# Editing a nanobody against a Nocardia helicase associated domain

The target is a helicase associated domain-containing protein from Nocardia, possibly a single domain of it: MYQWESGFSRLVAYVDQHGHACVPQSYIDESGFRLGVWVLTQRRRKIKGAISDEQVERLEGLPDWTWNAKQ

The starting nanobody, numbered sequentially along its chain, is: QVQLVESGGGSVQAGGSLRLSCVASGDTFRIYSMGWFRQAPGKEREGVAALLVRADKTYYADSVKGRFTVSLDNAKNTVYLQMNSLKPEDTALYYCAAALRYPRNKLGPESYKYWGQGTQVTVSA

A model of the two together, with the target as the first chain:
């Protein structure tokens, strides 16, 4: 199981490249990491109350980050 | 509200080193990115180095890569700029800046909300 920091670092790299945090659910980065799934997992953790305030703030600071996948 | 205070500026001969410090106070837990900027007389302010505090990632202008290093001491809310192999063209007023969200342009001054007063660096030939 990947540590949260590794997934977040890859999300930042996606944002550096694409300009936004709207990662498609099926997206897999060039190393084979399933970043789309990782993002979905963070949204599920938010619903379950299993995500820390620090992790929430770090995600919410990214451009176009949303807890609602339909956006 | 965030307040930033720079220090460590001075005069040095070409080839020398200086270390700038920037102490952040106020709502520092909200800082997403810290940047160092510089402005020489008659020139526009330019980004030198940036640290995404929230992602532990650094970015540098091509003109300073390999010579300058940005770093953070979380315990002191202090960001540093280590400047080695200084050149006369590095002479400028250096500013520390903070962004509360991911800066779209890491080295663009428009991405940063809070600014220090600046500290002068002068490099003589």
């Amino acid at each position: 199981m990947y540590q949260w920091e590794s997934g977040f670092s890859r999300l930042v790299a996606y944002v550096d490249q694409h300009g936004h945090a709207c990662v498609p659910q099926s997206y897999i980065d060039e190393s084979g990491f399933r970043l789309g799934v990782w993002v979905l997992t963070q949204r599920r953790r938010k619903i379950k109350g299993a995500i820390s305030d620090e992790q929430v703030e770090r995600l919410e600071g990214l451009p176009d980050w949303t807890w609602n996948a339909k956006q | 509200q965030v307040q930033l205070v720079e220090s460590g500026g001075g005069s040095v001969q070409a080839g020398g080193s200086l270390r700038l410090s920037c102490v952040a106070s106020g709502d520092t837990f909200r800082i997403y990115s810290m940047g160092w900027f510089r402005q020489a007389p008659g020139k526009e302010r330019e980004g030198v180095a940036a640290l995404l505090v929230r992602a532990d990632k650094t970015y540098y202008a091509d003109s300073v890569k390999g010579r300058f290093t940005v770093s953070l001491d979380n315990a002191k809310n202090t960001v540093y700029l280590q400047m080695n192999s200084l050149k006369p063209e590095d002479t400028a007023l250096y500013y520390c800046a903070a962004a509360l969200r991911y800066p779209r342009n890491k080295l663009g001054p428009e991405s940063y909300k809070y600014w220090g007063q600046g500290t002068q660096v002068t490099v003589s030939a």

Every structure and binding outcome here is computed from a prediction of the interface, not measured.

## CDR1 and CDR2 near target Arg58

Round 1 makes p.Tyr32Ser + p.Arg54Tyr. In CDR1, Tyr32 lies against the target's Arg58 and Gly61, hydrogen-bonding to the Arg58 backbone; in CDR2, Arg54 also touches Arg58 and forms a salt bridge with target Glu57. The computed call on binding is unfavorable. The pose shifts, Tyr54 meets the target's Phe8, Ser9 and Arg58, and Ser32 has no steady partner, probably being too short to replace a ring.

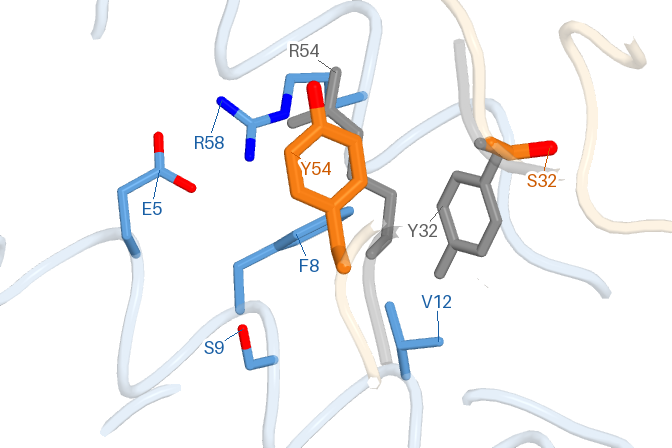
The p.Tyr32Ser + p.Arg54Tyr edits near target Phe8, Ser9 and Arg58, with the old binder overlaid on the new pose (old side chains gray, new orange, target blue). Dashes in these pictures mark polar contacts in a single prediction; the text follows the consensus of the predictions, so the two can differ.

Round 2 tries p.Tyr32Leu + p.Arg54Asn + p.Arg101Tyr + p.Tyr102Phe. The latter pair are in CDR3, where Arg101 bonds to the target's Glu60 backbone and Tyr102 covers its Val15, Leu62 and Pro63 while bonding to Asp16 and Gly61. The variant is predicted to bind less avidly than the starting design. Leu32 and Asn54 reach target Phe8, but the hydrogen bonds from positions 101 and 102 to Glu60 and Asp16 disappear, which may contribute.

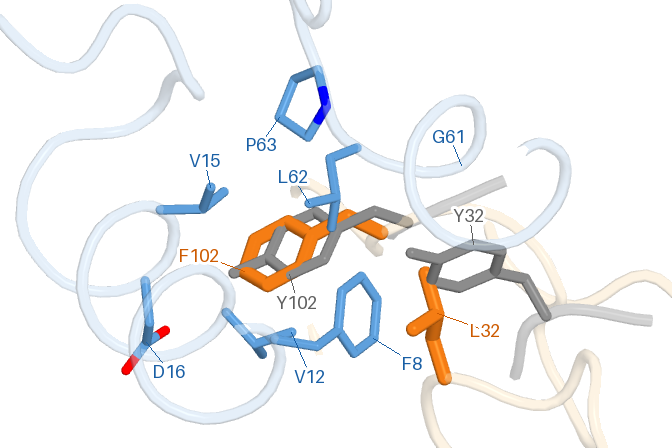
The p.Tyr102Phe and p.Tyr32Leu edits beside target Phe8, Val15, Asp16 and Gly61.

Round 3 combines p.Tyr32Leu + p.Arg54Ala + p.Ala55Leu + p.Arg101Asp, revisiting three of those sites and adding CDR2's Ala55, which touches target Val12. Modelled binding is far weaker. No reliable pose emerges, so contacts cannot explain it, though an aspartate near the target's Glu60 could be repelled.

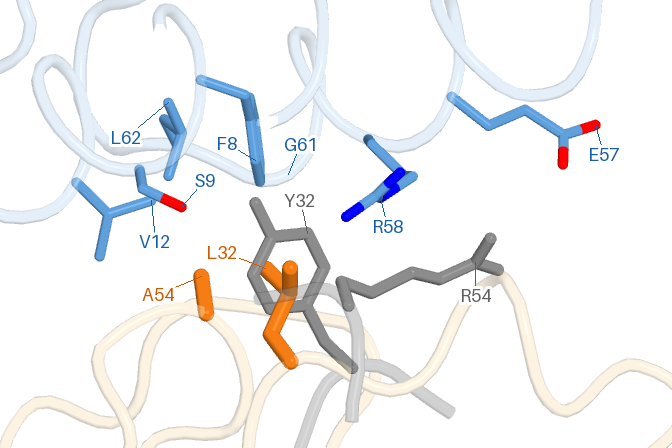
The p.Tyr32Leu and p.Arg54Ala edits with target Phe8, Glu57, Arg58 and Gly61.

Round 4 makes p.Phe29Tyr + p.Tyr32Phe + p.Ala55Ile. CDR1's Phe29 has no steady contact, while Tyr32 and Ala55 sit as before. According to the model, binding increases, and this becomes the working design. Tyr29 meets the target's Glu54 and Arg58, Phe32 nestles among its Phe8, Gly61 and Leu62, and Ile55 spans its Ser9, Val12, Ala13 and Asp16. Binder Arg30 also pairs with target Glu57. Broader nonpolar burial plausibly helps, although no edit is isolated.

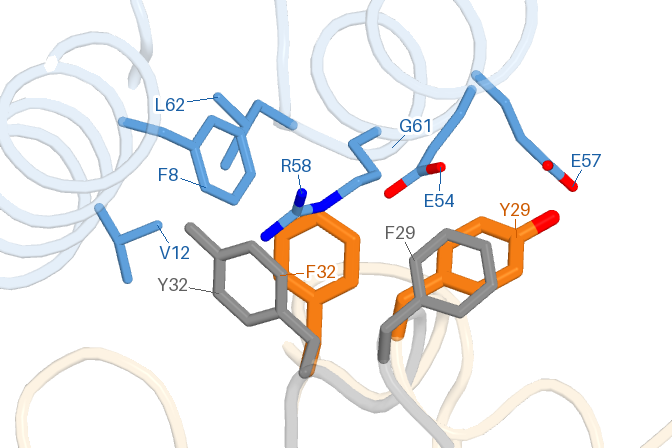
The p.Tyr32Phe and p.Phe29Tyr edits near target Phe8, Glu54, Arg58 and Leu62, with the old binder overlaid on the new pose.

## The helix face bearing target Val12 and Asp16

Round 5 tests p.Leu52Tyr + p.Tyr59Phe in CDR2. Leu52 rests against target Asp16, and Tyr59 hydrogen-bonds to it. The pair seems to diminish predicted affinity sharply, and the model cannot place the binder with confidence. Phenylalanine lacks the bonding hydroxyl, and tyrosine may crowd position 52.

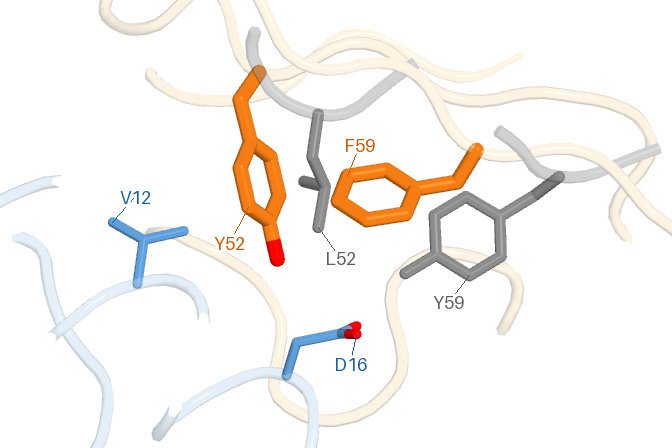
The p.Leu52Tyr + p.Tyr59Phe edits beside target Val12 and Asp16.

Round 6 brings p.Phe32Thr + p.Ile55Met + p.Tyr59Arg + p.Arg104Phe. The first three hold the target's Phe8 patch, Val12 patch and Asp16, respectively; CDR3's Arg104 bonds to its Gly19 backbone and pairs with Asp64. The computed verdict is strongly unfavorable. With no dependable pose and so many anchors changed, the cause stays open.

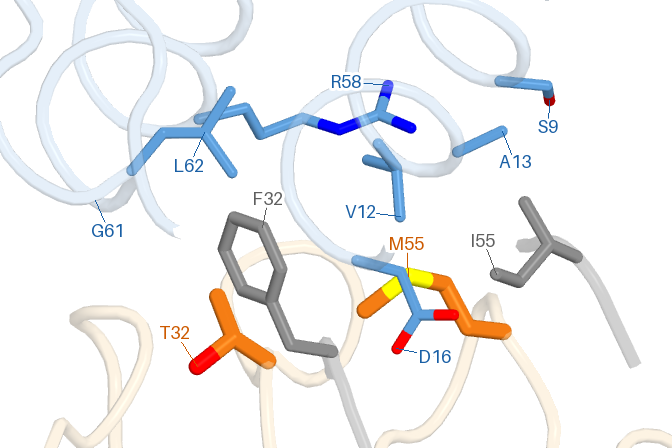
The p.Ile55Met and p.Phe32Thr edits with target Val12, Ala13, Gly61 and Leu62.

Round 7 is p.Arg54Lys + p.Lys57Arg + p.Arg101Leu. Arg54 now pairs with target Glu5 and lies over Phe8, Ser9 and Val12, close to the like-charged Arg58. CDR2's Lys57 pairs with target Asp16, and Arg101 contacts Glu60 and Gly61. This variant is expected to bind much less avidly than the working design. The salt bridges survive, but Lys54 leaves Ser9 and Val12, and Leu101 only grazes Gly61. Preserving charge, it appears, is not enough.

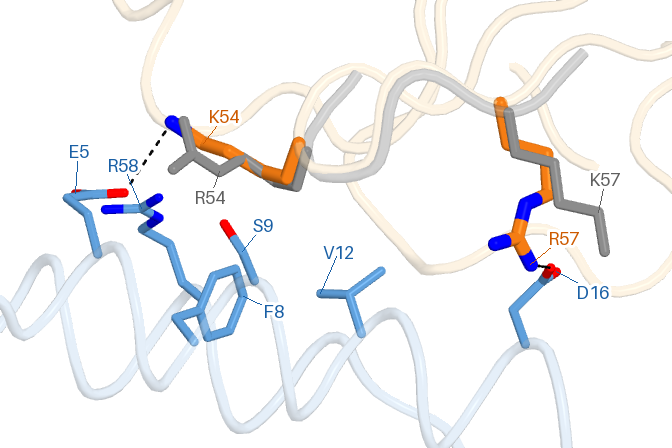
The p.Arg54Lys and p.Lys57Arg edits near target Glu5, Phe8, Asp16 and Arg58.

Round 8 makes p.Tyr29Leu + p.Ile55Thr + p.Lys57Asn, replacing the residues at the target's Glu54 and Arg58, its Val12 patch, and Asp16. Predicted binding is weaker than the working design's. Leu29 covers less of Arg58, Thr55 reaches only Val12 and Ala13, and Asn57 trades the salt bridge for a hydrogen bond. These modest losses probably add up.

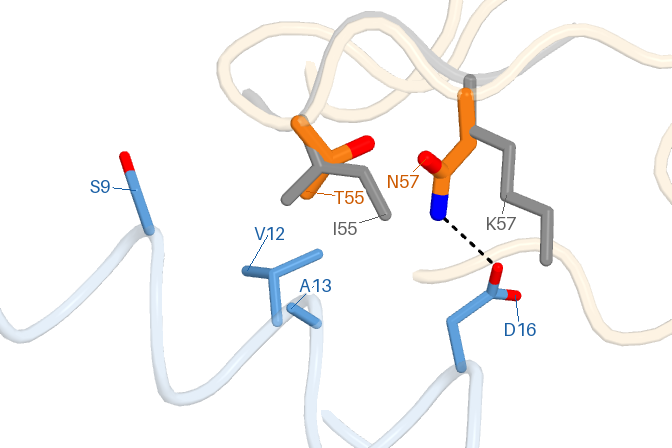
The p.Ile55Thr and p.Lys57Asn edits against target Val12, Ala13 and Asp16.

Round 9 combines p.Leu52Met + p.Ile55Val + p.Arg101Tyr + p.Tyr102Val. The CDR2 pair lines the target helix around Asp16, and the CDR3 pair holds the region around its Gly61. In the model, binding decreases greatly and no credible pose remains. Valine could neither cover Tyr102's surface nor supply its hydroxyl.

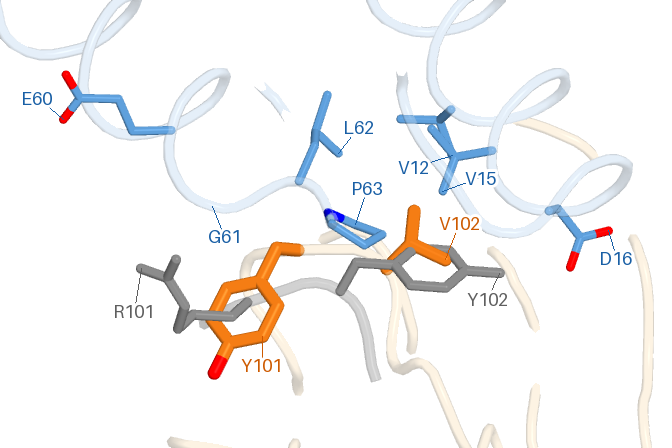
The p.Tyr102Val and p.Arg101Tyr edits with target Val15, Asp16, Gly61 and Pro63.

Round 10 takes just p.Leu52Met + p.Ile55Val, at those same helix contacts. These seem to cut predicted affinity heavily, even with CDR3 intact. Met52 leaves target Asp16 and merely brushes Val12, while Val55 loses Ser9 and Asp16. The fit here apparently depends on shape as well as hydrophobicity.

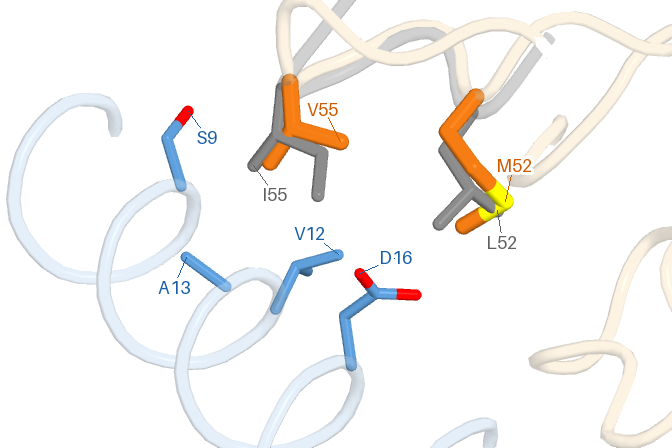
The p.Ile55Val and p.Leu52Met edits beside target Ser9, Val12, Ala13 and Asp16.

## Contacts around target Asp16 and Gly61

Round 11 tries p.Ile55Tyr + p.Arg101Lys + p.Lys106Tyr. Ile55 covers the target's Val12 patch, Arg101 meets its Glu60 and Gly61, and CDR3's Lys106 pairs with Asp16. The prediction is decidedly unfavorable, with no trustworthy pose. Extra bulk against the helix and a lost positive charge are both candidates.

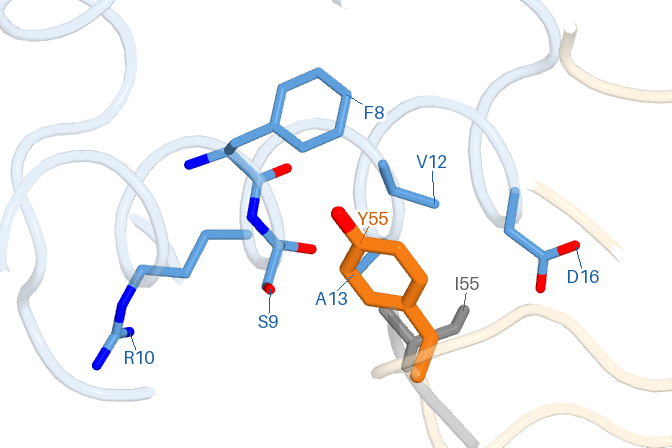
The p.Ile55Tyr edit near target Ser9, Val12 and Ala13, with the variant overlaid on the earlier pose.

Round 12 makes p.Leu52Asn + p.Arg101Gln, at residues touching the target's Asp16 and its Glu60 and Gly61, respectively. The variant is predicted to bind far less avidly, and its placement is uncertain. A nonpolar contact and a charge go together, so neither can be singled out.

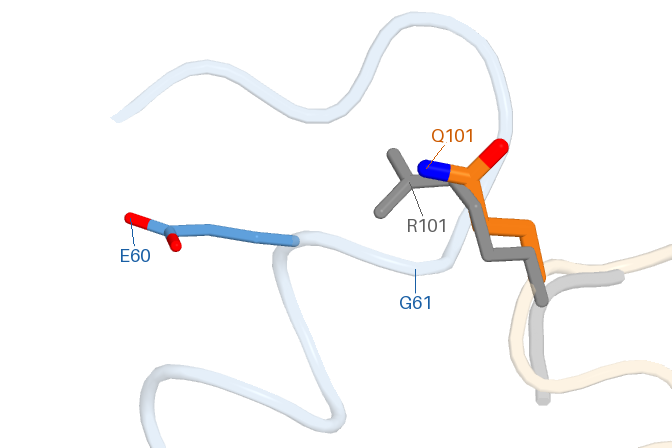
The p.Arg101Gln edit beside target Glu60 and Gly61.

Round 13 returns to p.Ile55Tyr + p.Lys106Tyr, at the target's Val12 patch and Asp16, leaving Arg101 alone. Computed binding is again much weaker, without a settled pose. The drop in round 11 therefore does not require the edit at 101, though either tyrosine could be responsible.

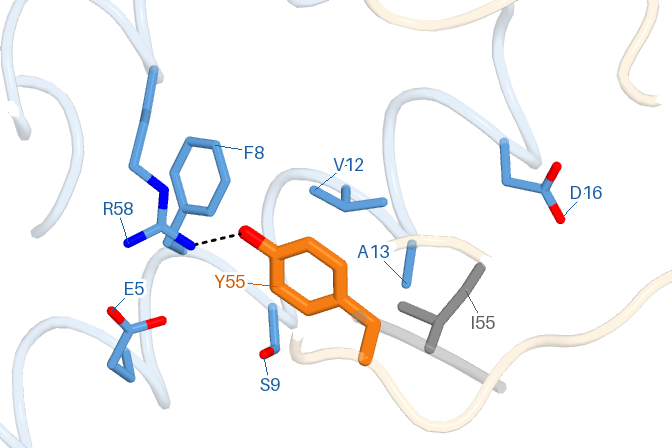
The p.Ile55Tyr edit with target Ser9, Val12, Ala13 and Asp16.

Round 14 tests p.Phe32Tyr + p.Tyr59His + p.Tyr102Gln. Phe32 sits by the target's Phe8 and Leu62, and both tyrosines hydrogen-bond to its Asp16. The model has binding falling steeply and offers no firm pose. Disturbing those tyrosines together is a plausible cause, but there are no contacts to confirm it.

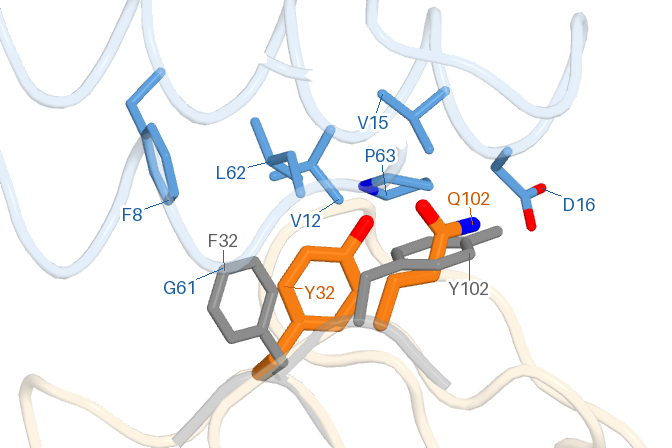
The p.Tyr102Gln and p.Phe32Tyr edits near target Phe8, Val15, Asp16 and Leu62, with the variant overlaid on the earlier pose.

## The Phe8 patch and the CDR3 loop

Round 15 makes p.Arg30Leu + p.Ser33Val + p.Arg54Phe + p.Ser111Tyr. Arg30 pairs with target Glu57, and Arg54 pairs with Glu5 while lying near Arg58. Ser33 in CDR1 and Ser111 in CDR3 have no steady target contact. The set seems to enhance predicted affinity and becomes the working design.

Leu30 still touches Glu57, Phe54 lies against the target's Phe8, Val12 and Arg58 with a backbone bond to Ser9, and Val33 and Tyr111 stay off the target. Burying a ring and removing repulsion from Arg58 may outweigh the lost salt bridges. No edit is isolated, however, and a ring at 54 did not rescue round 1, where the ring at 32 was missing.

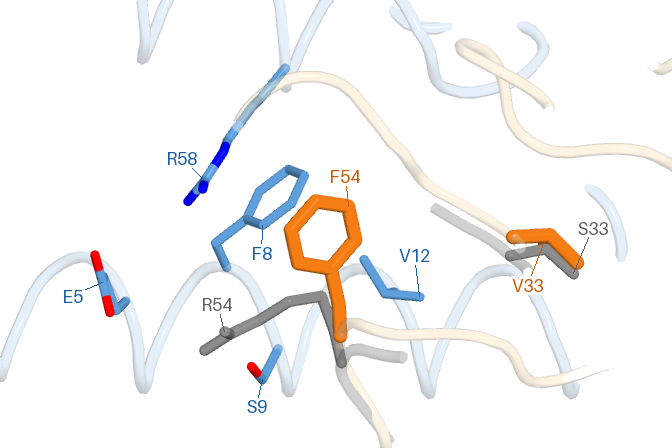
The p.Arg54Phe and p.Ser33Val edits with target Glu5, Phe8, Val12 and Arg58.

Round 16 tries p.Met34Val + p.Pro103Ile, in CDR1 and CDR3, where neither residue steadily touches the target. The computed call is favorable, and both edits carry forward. Neither new residue makes steady contact. Leu30 gains target Arg58, but Ile55 loses Asp16, Arg101 loses its Glu60 bond and Tyr102 leaves Leu62. The contacts do not explain the gain; altered loop conformation might.

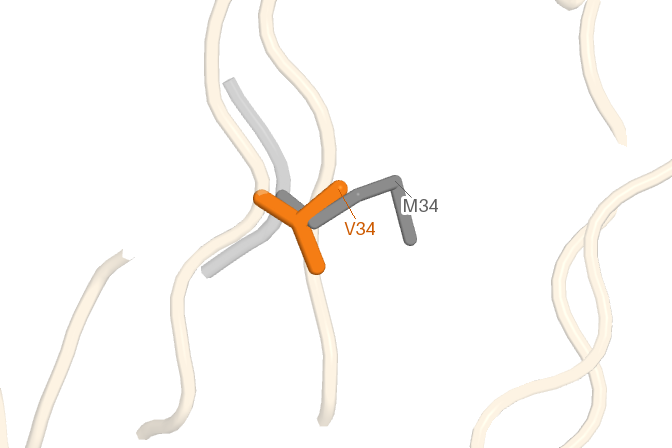
The p.Met34Val edit, with no target residue close enough to draw.

Round 17 combines p.Phe54Val + p.Ile55Val + p.Tyr102Arg + p.Arg104Leu. Phe54 and Ile55 cover the target helix around Val12, Tyr102 spans its Val15, Asp16 and Pro63, and Arg104 just skims Gly19. The variant is expected to bind far less avidly, and no convincing pose is found. Removing both rings probably strips away too much buried surface.

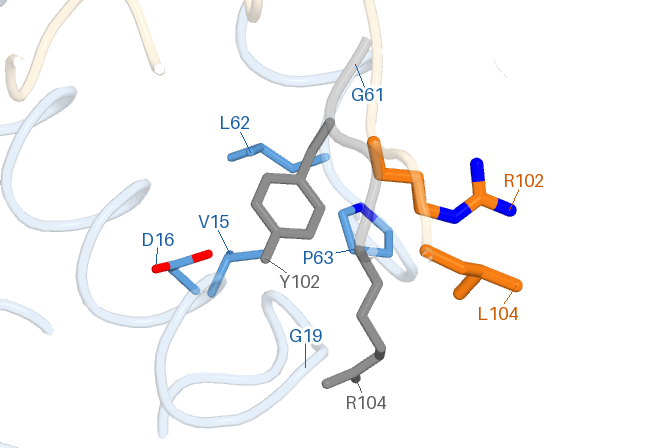
The p.Tyr102Arg and p.Arg104Leu edits near target Val15, Asp16, Gly19 and Pro63, with the variant overlaid on the earlier pose.

Round 18 makes p.Arg101Lys + p.Tyr102His. Arg101 rests against target Gly61, beside Tyr102 and its hold on Val15, Asp16 and Pro63. Modelled binding is weaker than the working design's. Lys101 keeps Gly61, and His102 retains the hydrogen bonds but lies less closely against Asp16, suggesting that the larger ring fills this site better.

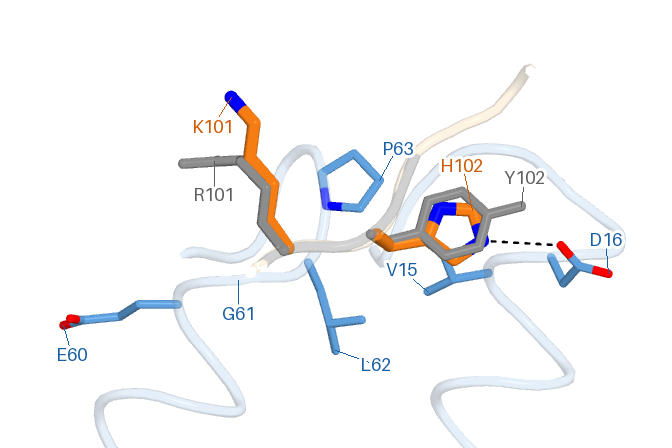
The p.Tyr102His and p.Arg101Lys edits beside target Val15, Asp16, Gly61 and Pro63.

## What this target wants from a binder

The best design carries the edits of rounds 4, 15 and 16, and is predicted to bind far better than the start, with a confidently modelled interface: QVQLVESGGGSVQAGGSLRLSCVASGDTYLIFVVGWFRQAPGKEREGVAALLVFIDKTYYADSVKGRFTVSLDNAKNTVYLQMNSLKPEDTALYYCAAALRYIRNKLGPEYYKYWGQGTQVTVSA

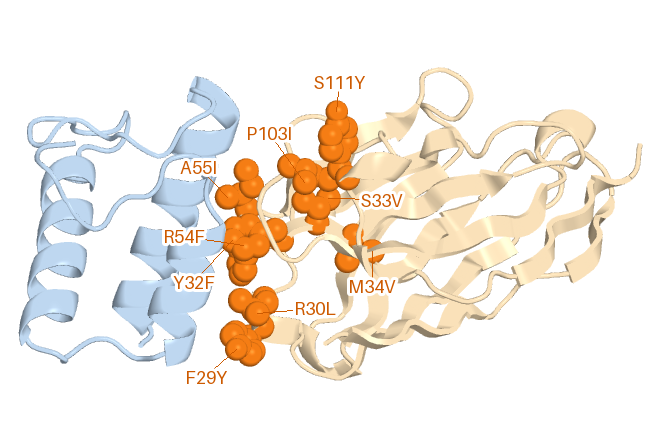
The final complex, with the target pale blue, the binder pale orange and side chains that differ from the start as orange spheres.

The predictions favor nonpolar cover over the target's Phe8, Val12 and Leu62, supplied by the binder's Phe32, Phe54, Leu52 and Ile55. Tyr29 and Leu30 extend that cover to the target's Glu54, Glu57 and Arg58. Around target Asp16 they favor positive charges and hydroxyl donors: the binder's Lys57, Lys106, Tyr59 and Tyr102. Tyr102 also covers target Val15 and Pro63 and bonds backbone to backbone with Gly61, beside binder Arg101.

They disfavor small residues at binder position 32, reshaping Leu52 or Ile55, replacing Arg101 or Tyr102, and removing partners of target Asp16, whereas the salt bridges to its Glu5 and Glu57 appear dispensable. Because the edits always came in groups, these are inferences about combinations more than verdicts on single residues.